# Editing a nanobody against an archaeal winged helix protein

A tyrosine sits partway along one helix of our target, offering a broad aromatic ring in a neighbourhood rich in arginine. The protein is a winged helix-turn-helix transcriptional regulator from Archaea, and the binder was a 125-residue nanobody.

Target sequence: MKSHSVKRGENRDREILKYLAEQDWPVTTEMVAEKLGVSWNTAQTRLYKLMAEGKVRGRRVGRQNQWILSKNAKVDI

Starting nanobody: EVQLLESGGGLVQPGGSLRLSCAASGRTSSIEAMGWFRQAPGKGREFVATINWSGGSAYYGDSVKGRFTISRDNSKNTAYLQMNSLRAEDTAVYYCAAAAVDVDSSDESEIYIYWGQGTQVTVSS

Folding the sequences together gives this model.
Amino acid sequence: MKSHSVKRGENRDREILKYLAEQDWPVTTEMVAEKLGVSWNTAQTRLYKLMAEGKVRGRRVGRQNQWILSKNAKVDI
Amino acid sequence: EVQLLESGGGLVQPGGSLRLSCAASGRTSSIEAMGWFRQAPGKGREFVATINWSGGSAYYGDSVKGRFTISRDNSKNTAYLQMNSLRAEDTAVYYCAAAAVDVDSSDESEIYIYWGQGTQVTVSS
């Protein structure tokens, strides 16, 4: 749900989650940064925050982290 | 596998300061980030701060920005939370968290969150 009163940081987090929800494949931190128009470091710190909140999952593939939505959002499978 | 042990909690007056420590043990070379969350009585767990293990980039929750500072000491595998200008609403159990790679995978490794058992911070006059 978008809200015009949402603080900028929270809007960025929601934007990441929406982007991940639209993808069929895991995305890298670089892809998130490019999609949001933010630095790699900004994308990385936000993705780790979201992961600690249980909203995303990450995997290490080679030297890159890949991210997907956690299946616990509205699905208990 | 990573184990986390928090310390440094206690009772402090409003306006005071505390420094929390979170010492990691086990497979600490697999840690990619550490952070702090807190839970006040009757509330959900709230994000406080996180720091990337490489490069040291940090991100803070809005309620603590400007008052709290997260840092790490690579030689001790320890993250710290310096809490200044403490308020009654900062009263909570503070939990350390670490994001670490699951090393039992071959070419693809899961990243997991590990949690400490928590340390109580009480801000009261």
């Amino acid at each position: 749900m978008k809200s015009h009163s949402v603080k900028r940081g929270e809007n960025r987090d929601r934007e990441i989650l929406k982007y991940l929800a639209e993808q069929d494949w895991p995305v890298t931190t670089e892809m998130v940064a490019e999609k949001l128009g933010v630095s790699w470091n900004t994308a990385q710190t936000r993705l780790y925050k979201l992961m600690a909140e249980g909203k995303v999952r990450g995997r290490r593939v080679g030297r890159q982290n890949q991210w997907i939505l956690s299946k616990n959002a509205k699905v208990d499978i | 596998e990573v184990q986390l042990l928090e310390s440094g909690g206690g009772l402090v007056q409003p306006g005071g300061s505390l420094r929390l420590s979170c010492a990691a043990s086990g497979r600490t070379s697999s840690i990619e980030a550490m952070g702090w969350f807190r839970q006040a009585p009757g509330k959900g767990r709230e994000f406080v701060a996180t720091i990337n293990w490489s490069g040291g980039s940090a991100y803070y929750g809005d309620s603590v920005k400007g008052r709290f500072t997260i840092s790490r000491d690579n030689s001790k595998n320890t993250a710290y939370l310096q809490m200044n200008s403490l308020r009654a609403e900062d009263t909570a159990v503070y939990y350390c968290a670490a994001a670490a790679v699951d090393v039992d995978s071959s070419d693809e490794s899961e990243i997991y969150i590990y949690w400490g058992q928590g340390t109580q911070v009480t801000v009261s006059s």

All structures and binding effects here came from computation rather than experiment. A script chose the edits, building each variant on the best design so far, the current lead. Edits always refer to the nanobody, numbered sequentially rather than by an antibody scheme.

## E32L/Y112S

This variant replaced a CDR1 glutamate with leucine and a CDR3 tyrosine with serine. The starting design had no reliable docked position, so neither old residue had known contacts. The pair rendered the nanobody less potent at binding, by prediction. Its placement stayed uncertain, leaving no structural explanation.

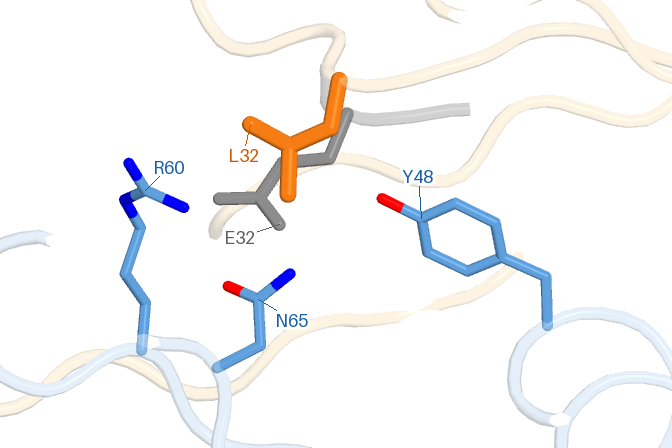
E32L near target Y48, R60 and N65, with the old side chain gray, the new one orange and target residues blue. The close-ups each come from a single predicted structure, whose polar contacts are dashed; the discussion ignores those that don't recur across predictions.

## S109W/I111Q

Two CDR3 residues without known partners changed, serine to bulky tryptophan and isoleucine to polar glutamine. The modelled interface was likely worse than the current lead's. Again, no trustworthy complex emerged.

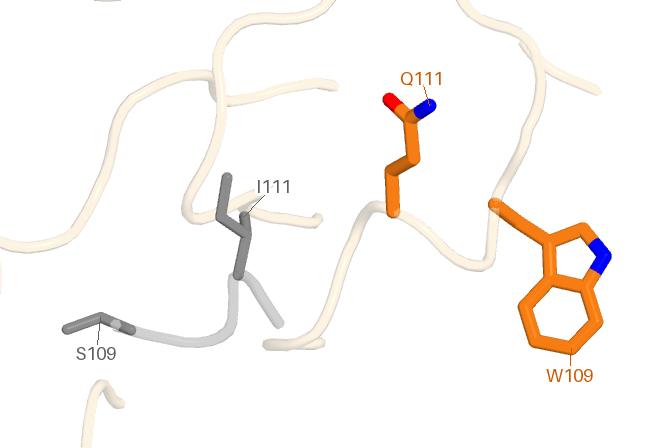
S109W and I111Q, with the old binder overlaid on the new pose and no target residue close enough to draw.

## E110D/I113T

These edits shortened an acid and made a hydrophobic residue more polar, at CDR3 positions with no assigned contacts. With them introduced, predicted affinity fell. The docking was too doubtful to say why.

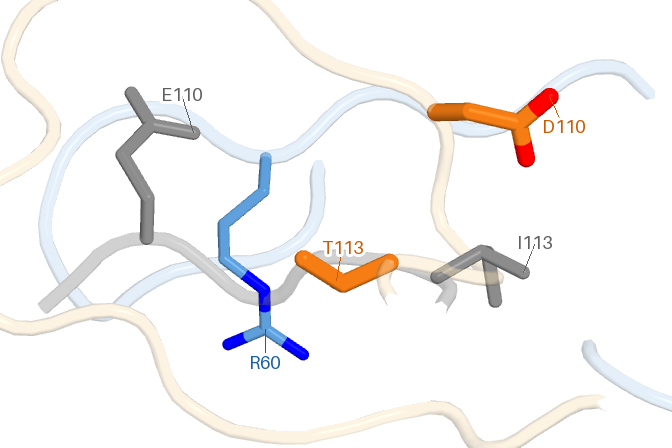
E110D and I113T with target R60, the old binder overlaid on the new pose.

## S57R/S109N/E110Q

Here CDR2 gained an arginine and CDR3 two amides, replacing residues whose partners were unknown. The trio was predicted to make a weaker binder. Its pose remained unresolved, though added positive charge may suit an arginine-rich surface poorly.

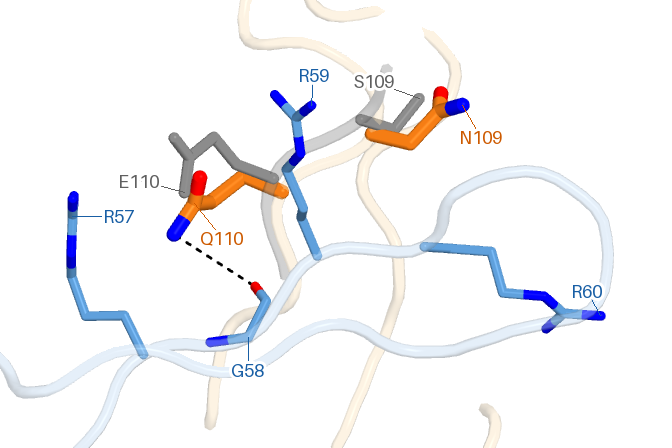
S109N and E110Q beside target R57, G58, R59 and R60.

## E32K/I111F/I113L

This variant reversed a CDR1 charge and reshaped two CDR3 isoleucines, all without established contacts. Its computed interface was probably poorer than the current lead's. No dependable pose explained the difference.

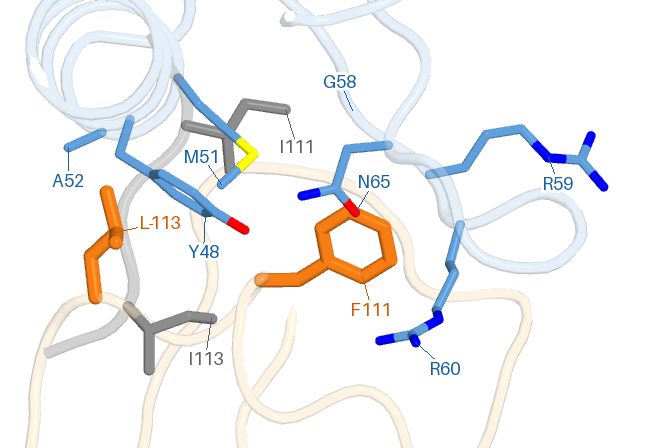
I111F and I113L among target Y48, M51, A52 and G58 to R60, the old binder overlaid on the new pose.

## E32L/I111L

Leucine replaced both E32 and I111, still without known partners. Expected affinity dropped, and the nanobody again found no convincing position.

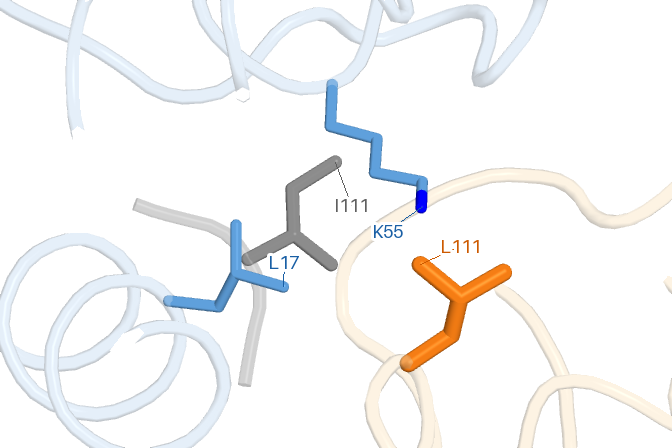
I111L with target L17 and K55, the old binder overlaid on the new pose.

## D107S/Y112S

Serines replaced a CDR3 acid and aromatic, neither with assigned contacts. They left predicted binding about the same. Neither serine touched the target consistently, and the starting design remained the current lead.

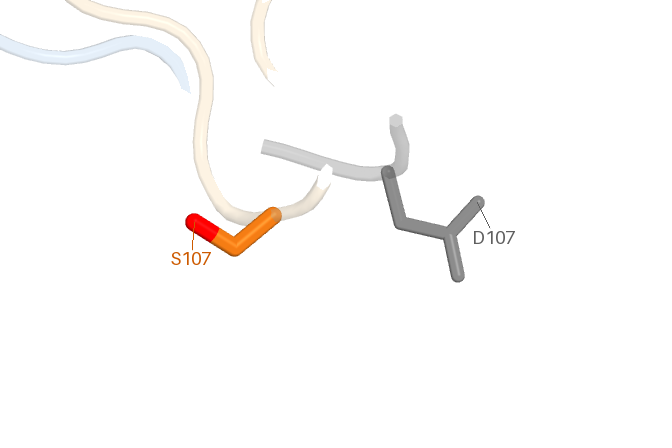
D107S, with the old binder overlaid on the new pose and no target residue close enough to draw.

## E32L/A99W

E32L was now paired with a tryptophan in place of a small CDR3 alanine. Neither original residue had a known partner. The modelled interface was far better, and this variant became the current lead.

The nanobody now had a defined pose. Its L32 rested against target R60, while W99 packed against target Y48 and M51 and hydrogen-bonded to the Y48 backbone. Tryptophan offers both a large nonpolar face and an NH donor, so it plausibly anchored the complex. E32L had not helped in two earlier pairings, which points toward W99, though neither edit was tested alone.

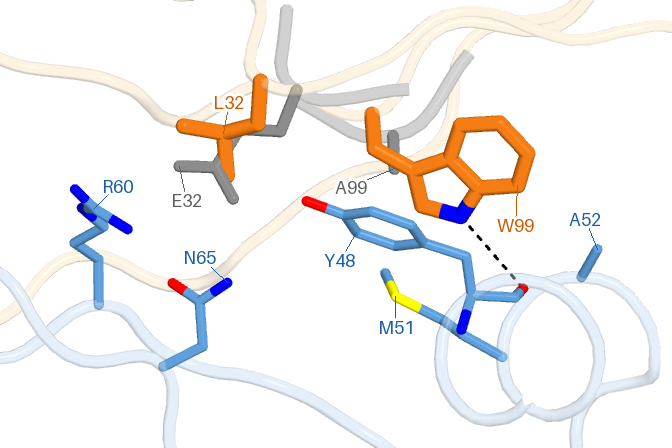
E32L and A99W with target Y48, M51, A52, R60 and N65.

## A33Y/S109N

The nanobody's A33 lay against target Y48, and its S109 made a backbone-to-backbone hydrogen bond with target R60. With tyrosine and asparagine introduced, predicted affinity fell, and both edits were dropped.

N109 kept the backbone bond, and Y33 touched target Q44 as well as Y48. Elsewhere, nanobody N52 lost its hydrogen bond to target N41, E108 its salt bridge to target R59, and I111 its packing against target W67. The larger ring may have nudged the partners out of register.

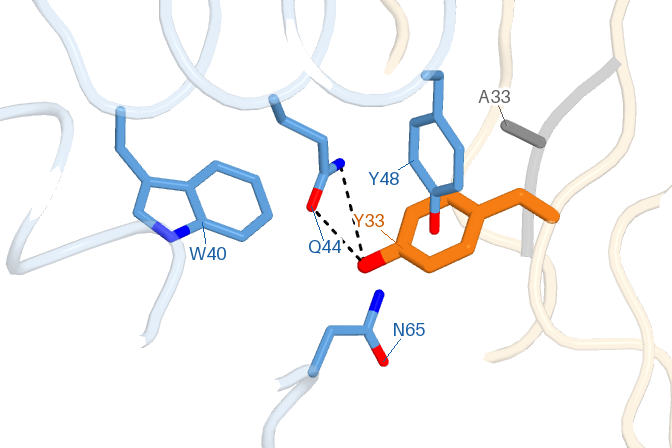
A33Y with target W40, Q44, Y48 and N65.

## L32S/I111R

Nanobody L32 leaned on target R60. I111 nestled among target M51, G58, R59, N65 and W67, with a backbone hydrogen bond to G58. Swapping them for serine and arginine rendered the nanobody far less potent in the prediction.

The defined pose vanished. Arginine probably fits badly in a partly hydrophobic niche bordered by positive charges, but the loss of leucine may also have contributed.

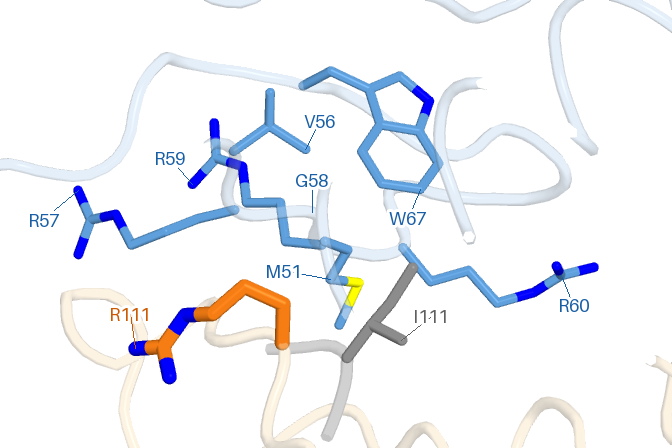
I111R with target M51, V56 to R60 and W67.

## T50D/Y59V

In CDR2, T50 grazed target T45 and Y59 packed against it. The computed interface with aspartate and valine was far worse than the current lead's.

D50 only brushed target T45 and Y48. V59 still met T45, but the bond from nanobody N52 to target N41 disappeared. Likely costs were a partly buried charge without a partner and the loss of tyrosine's broad ring, though their shares cannot be separated.

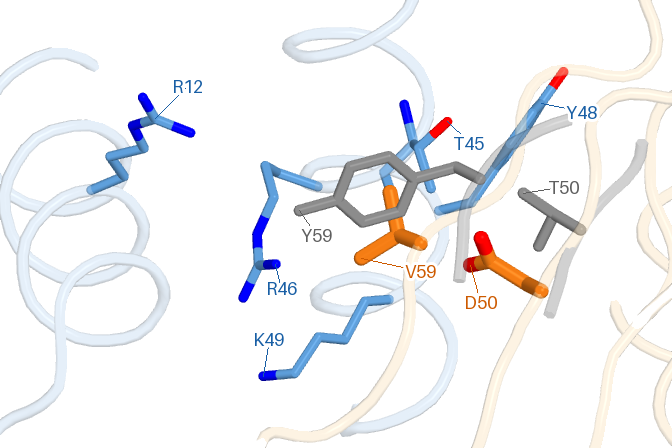
T50D and Y59V with target R12, T45, R46, Y48 and K49.

## S57E/E108S/Y112A

Nanobody S57 and Y112 made only glancing contact with target N41 and M51, respectively. E108 packed against target R59 and V61 and formed a salt bridge with R59. With the three edits introduced, predicted affinity rose, giving a new current lead.

E57 and A112 remained marginal contacts, and S108 had no lasting partner. These contacts do not explain the gain, but the salt bridge was evidently dispensable in this combination.

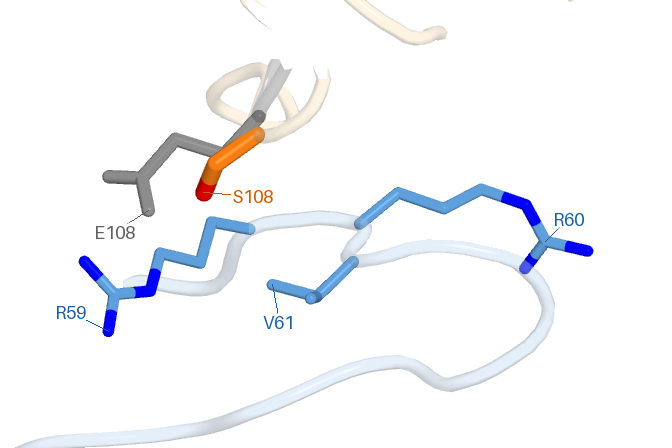
E108S beside target R59, R60 and V61.

## V101L/S106R

In CDR3, V101 lay against target R60, while S106 had no regular contact. The edits made the nanobody neither more nor less potent by prediction, and were not kept. L101 met the same arginine and R106 engaged nothing steadily, suggesting that both positions tolerate some change.

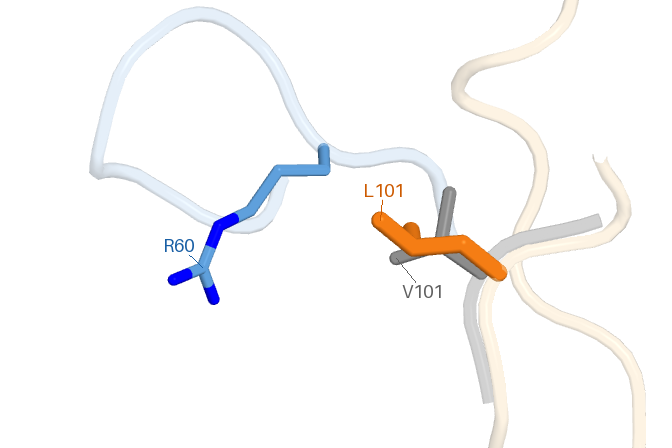
V101L beside target R60.

## V101L/D104G/S106R

This variant repeated those edits at V101, beside target R60, and the unengaged S106. It also turned D104, another residue without a stable partner, into glycine. The modelled interface was likely equal to the current lead's, which stayed in place. L101 again met R60, while G104 and R106 formed no persistent contacts, so this stretch of loop seemed to contribute little directly.

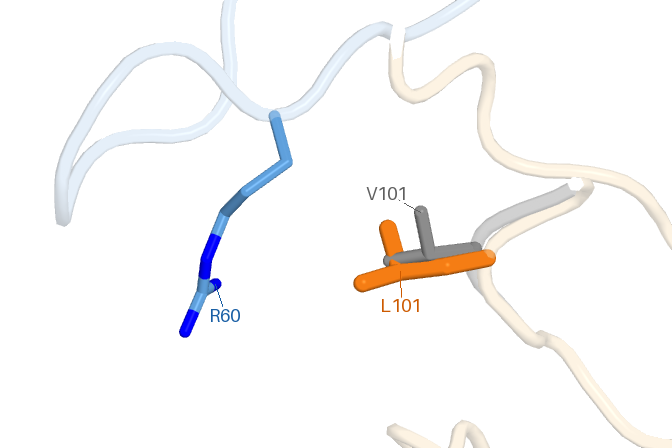
V101L from the three-edit variant, with target R60.

## L32Y/W99A

By now nanobody L32 only skimmed target Y48, R60 and N65. W99 still packed against target Y48 and M51 and bonded to the Y48 backbone. With tyrosine and alanine introduced, predicted affinity fell sharply.

No reliable pose survived. That supports W99 as an anchor, although crowding by Y32 could share the blame.

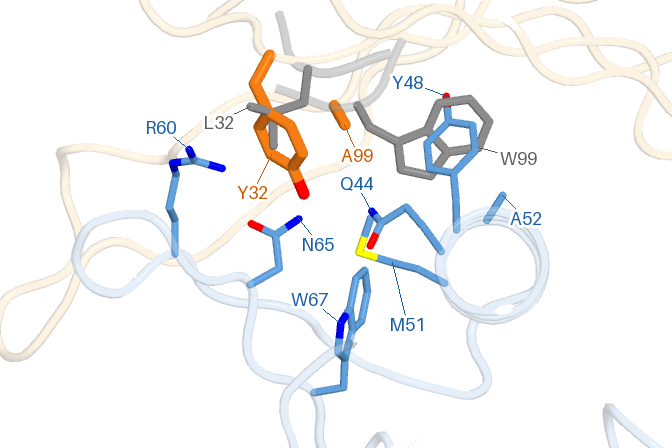
L32Y and W99A with target Q44, Y48, M51, A52, R60, N65 and W67.

## G55S/S106R

Neither G55 in CDR2 nor S106 in CDR3 touched the target consistently. The pair rendered the nanobody more potent in the prediction, and it became the current lead.

The new side chains made no steady contacts either, but CDR2's contacts shifted. Nanobody T50 now packed against and hydrogen-bonded to target T45, and the backbone of nanobody A58 bonded to target N41. That asparagine lost its bond to nanobody N52 and its packing with Y59. Since S106R had appeared in two neutral variants, serine may have acted by restricting the loop's shape, though G55S was never isolated.

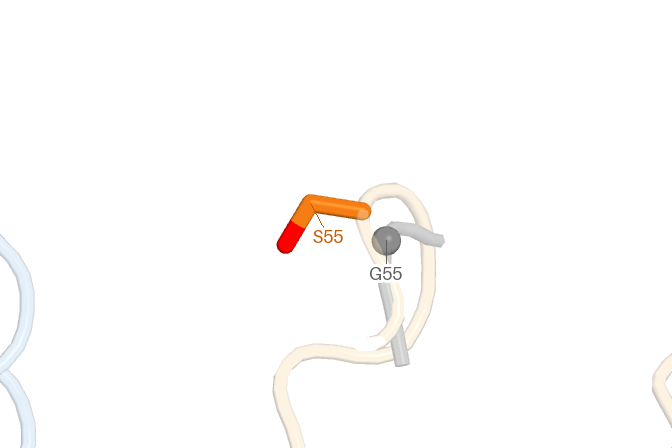
G55S, with no target residue close enough to draw.

## The resulting design

The best design overall carried E32L/G55S/S57E/A99W/S106R/E108S/Y112A. It was predicted to bind far better than the start, with a confidently modelled interface.

Final nanobody: EVQLLESGGGLVQPGGSLRLSCAASGRTSSILAMGWFRQAPGKGREFVATINWSSGEAYYGDSVKGRFTISRDNSKNTAYLQMNSLRAEDTAVYYCAAWAVDVDSRDSSEIAIYWGQGTQVTVSS

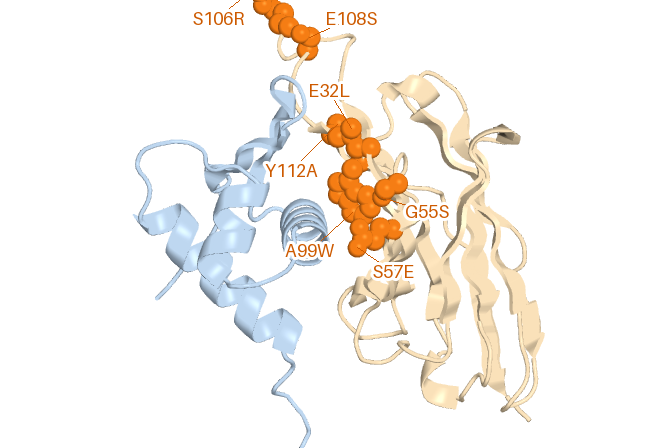
The whole final complex, with the target pale blue, the binder pale orange and side chains that differ from the start as orange spheres.

## What this target wants

The predictions favor a large aromatic with a hydrogen-bond donor at nanobody position 99, against target Y48 and M51, and a small residue at 33. They favor isoleucine at 111, between target M51 and W67. The backbones of nanobody 109 and 111 pair with the target strand at R60 and G58, while nanobody E110 forms a salt bridge with target R57. Medium aliphatic residues at 32 and 101 suit target R60.

Along the helix, the models favor a small hydroxyl residue at nanobody 50 for target T45, and tyrosine at 59, which covers target T42, T45 and R46 and hydrogen-bonds to R46. Nanobody F37, F47, I113 and W115 add hydrophobic packing around target T45, K49 and A52, and nanobody R45 bonds to the target's A52 backbone.

Because edits came in groups, the warnings are tentative. The predictions argue against shrinking nanobody 99 or 59, adding bulk at 33, making 32 small and polar or aromatic, and placing charge at 50 or 111.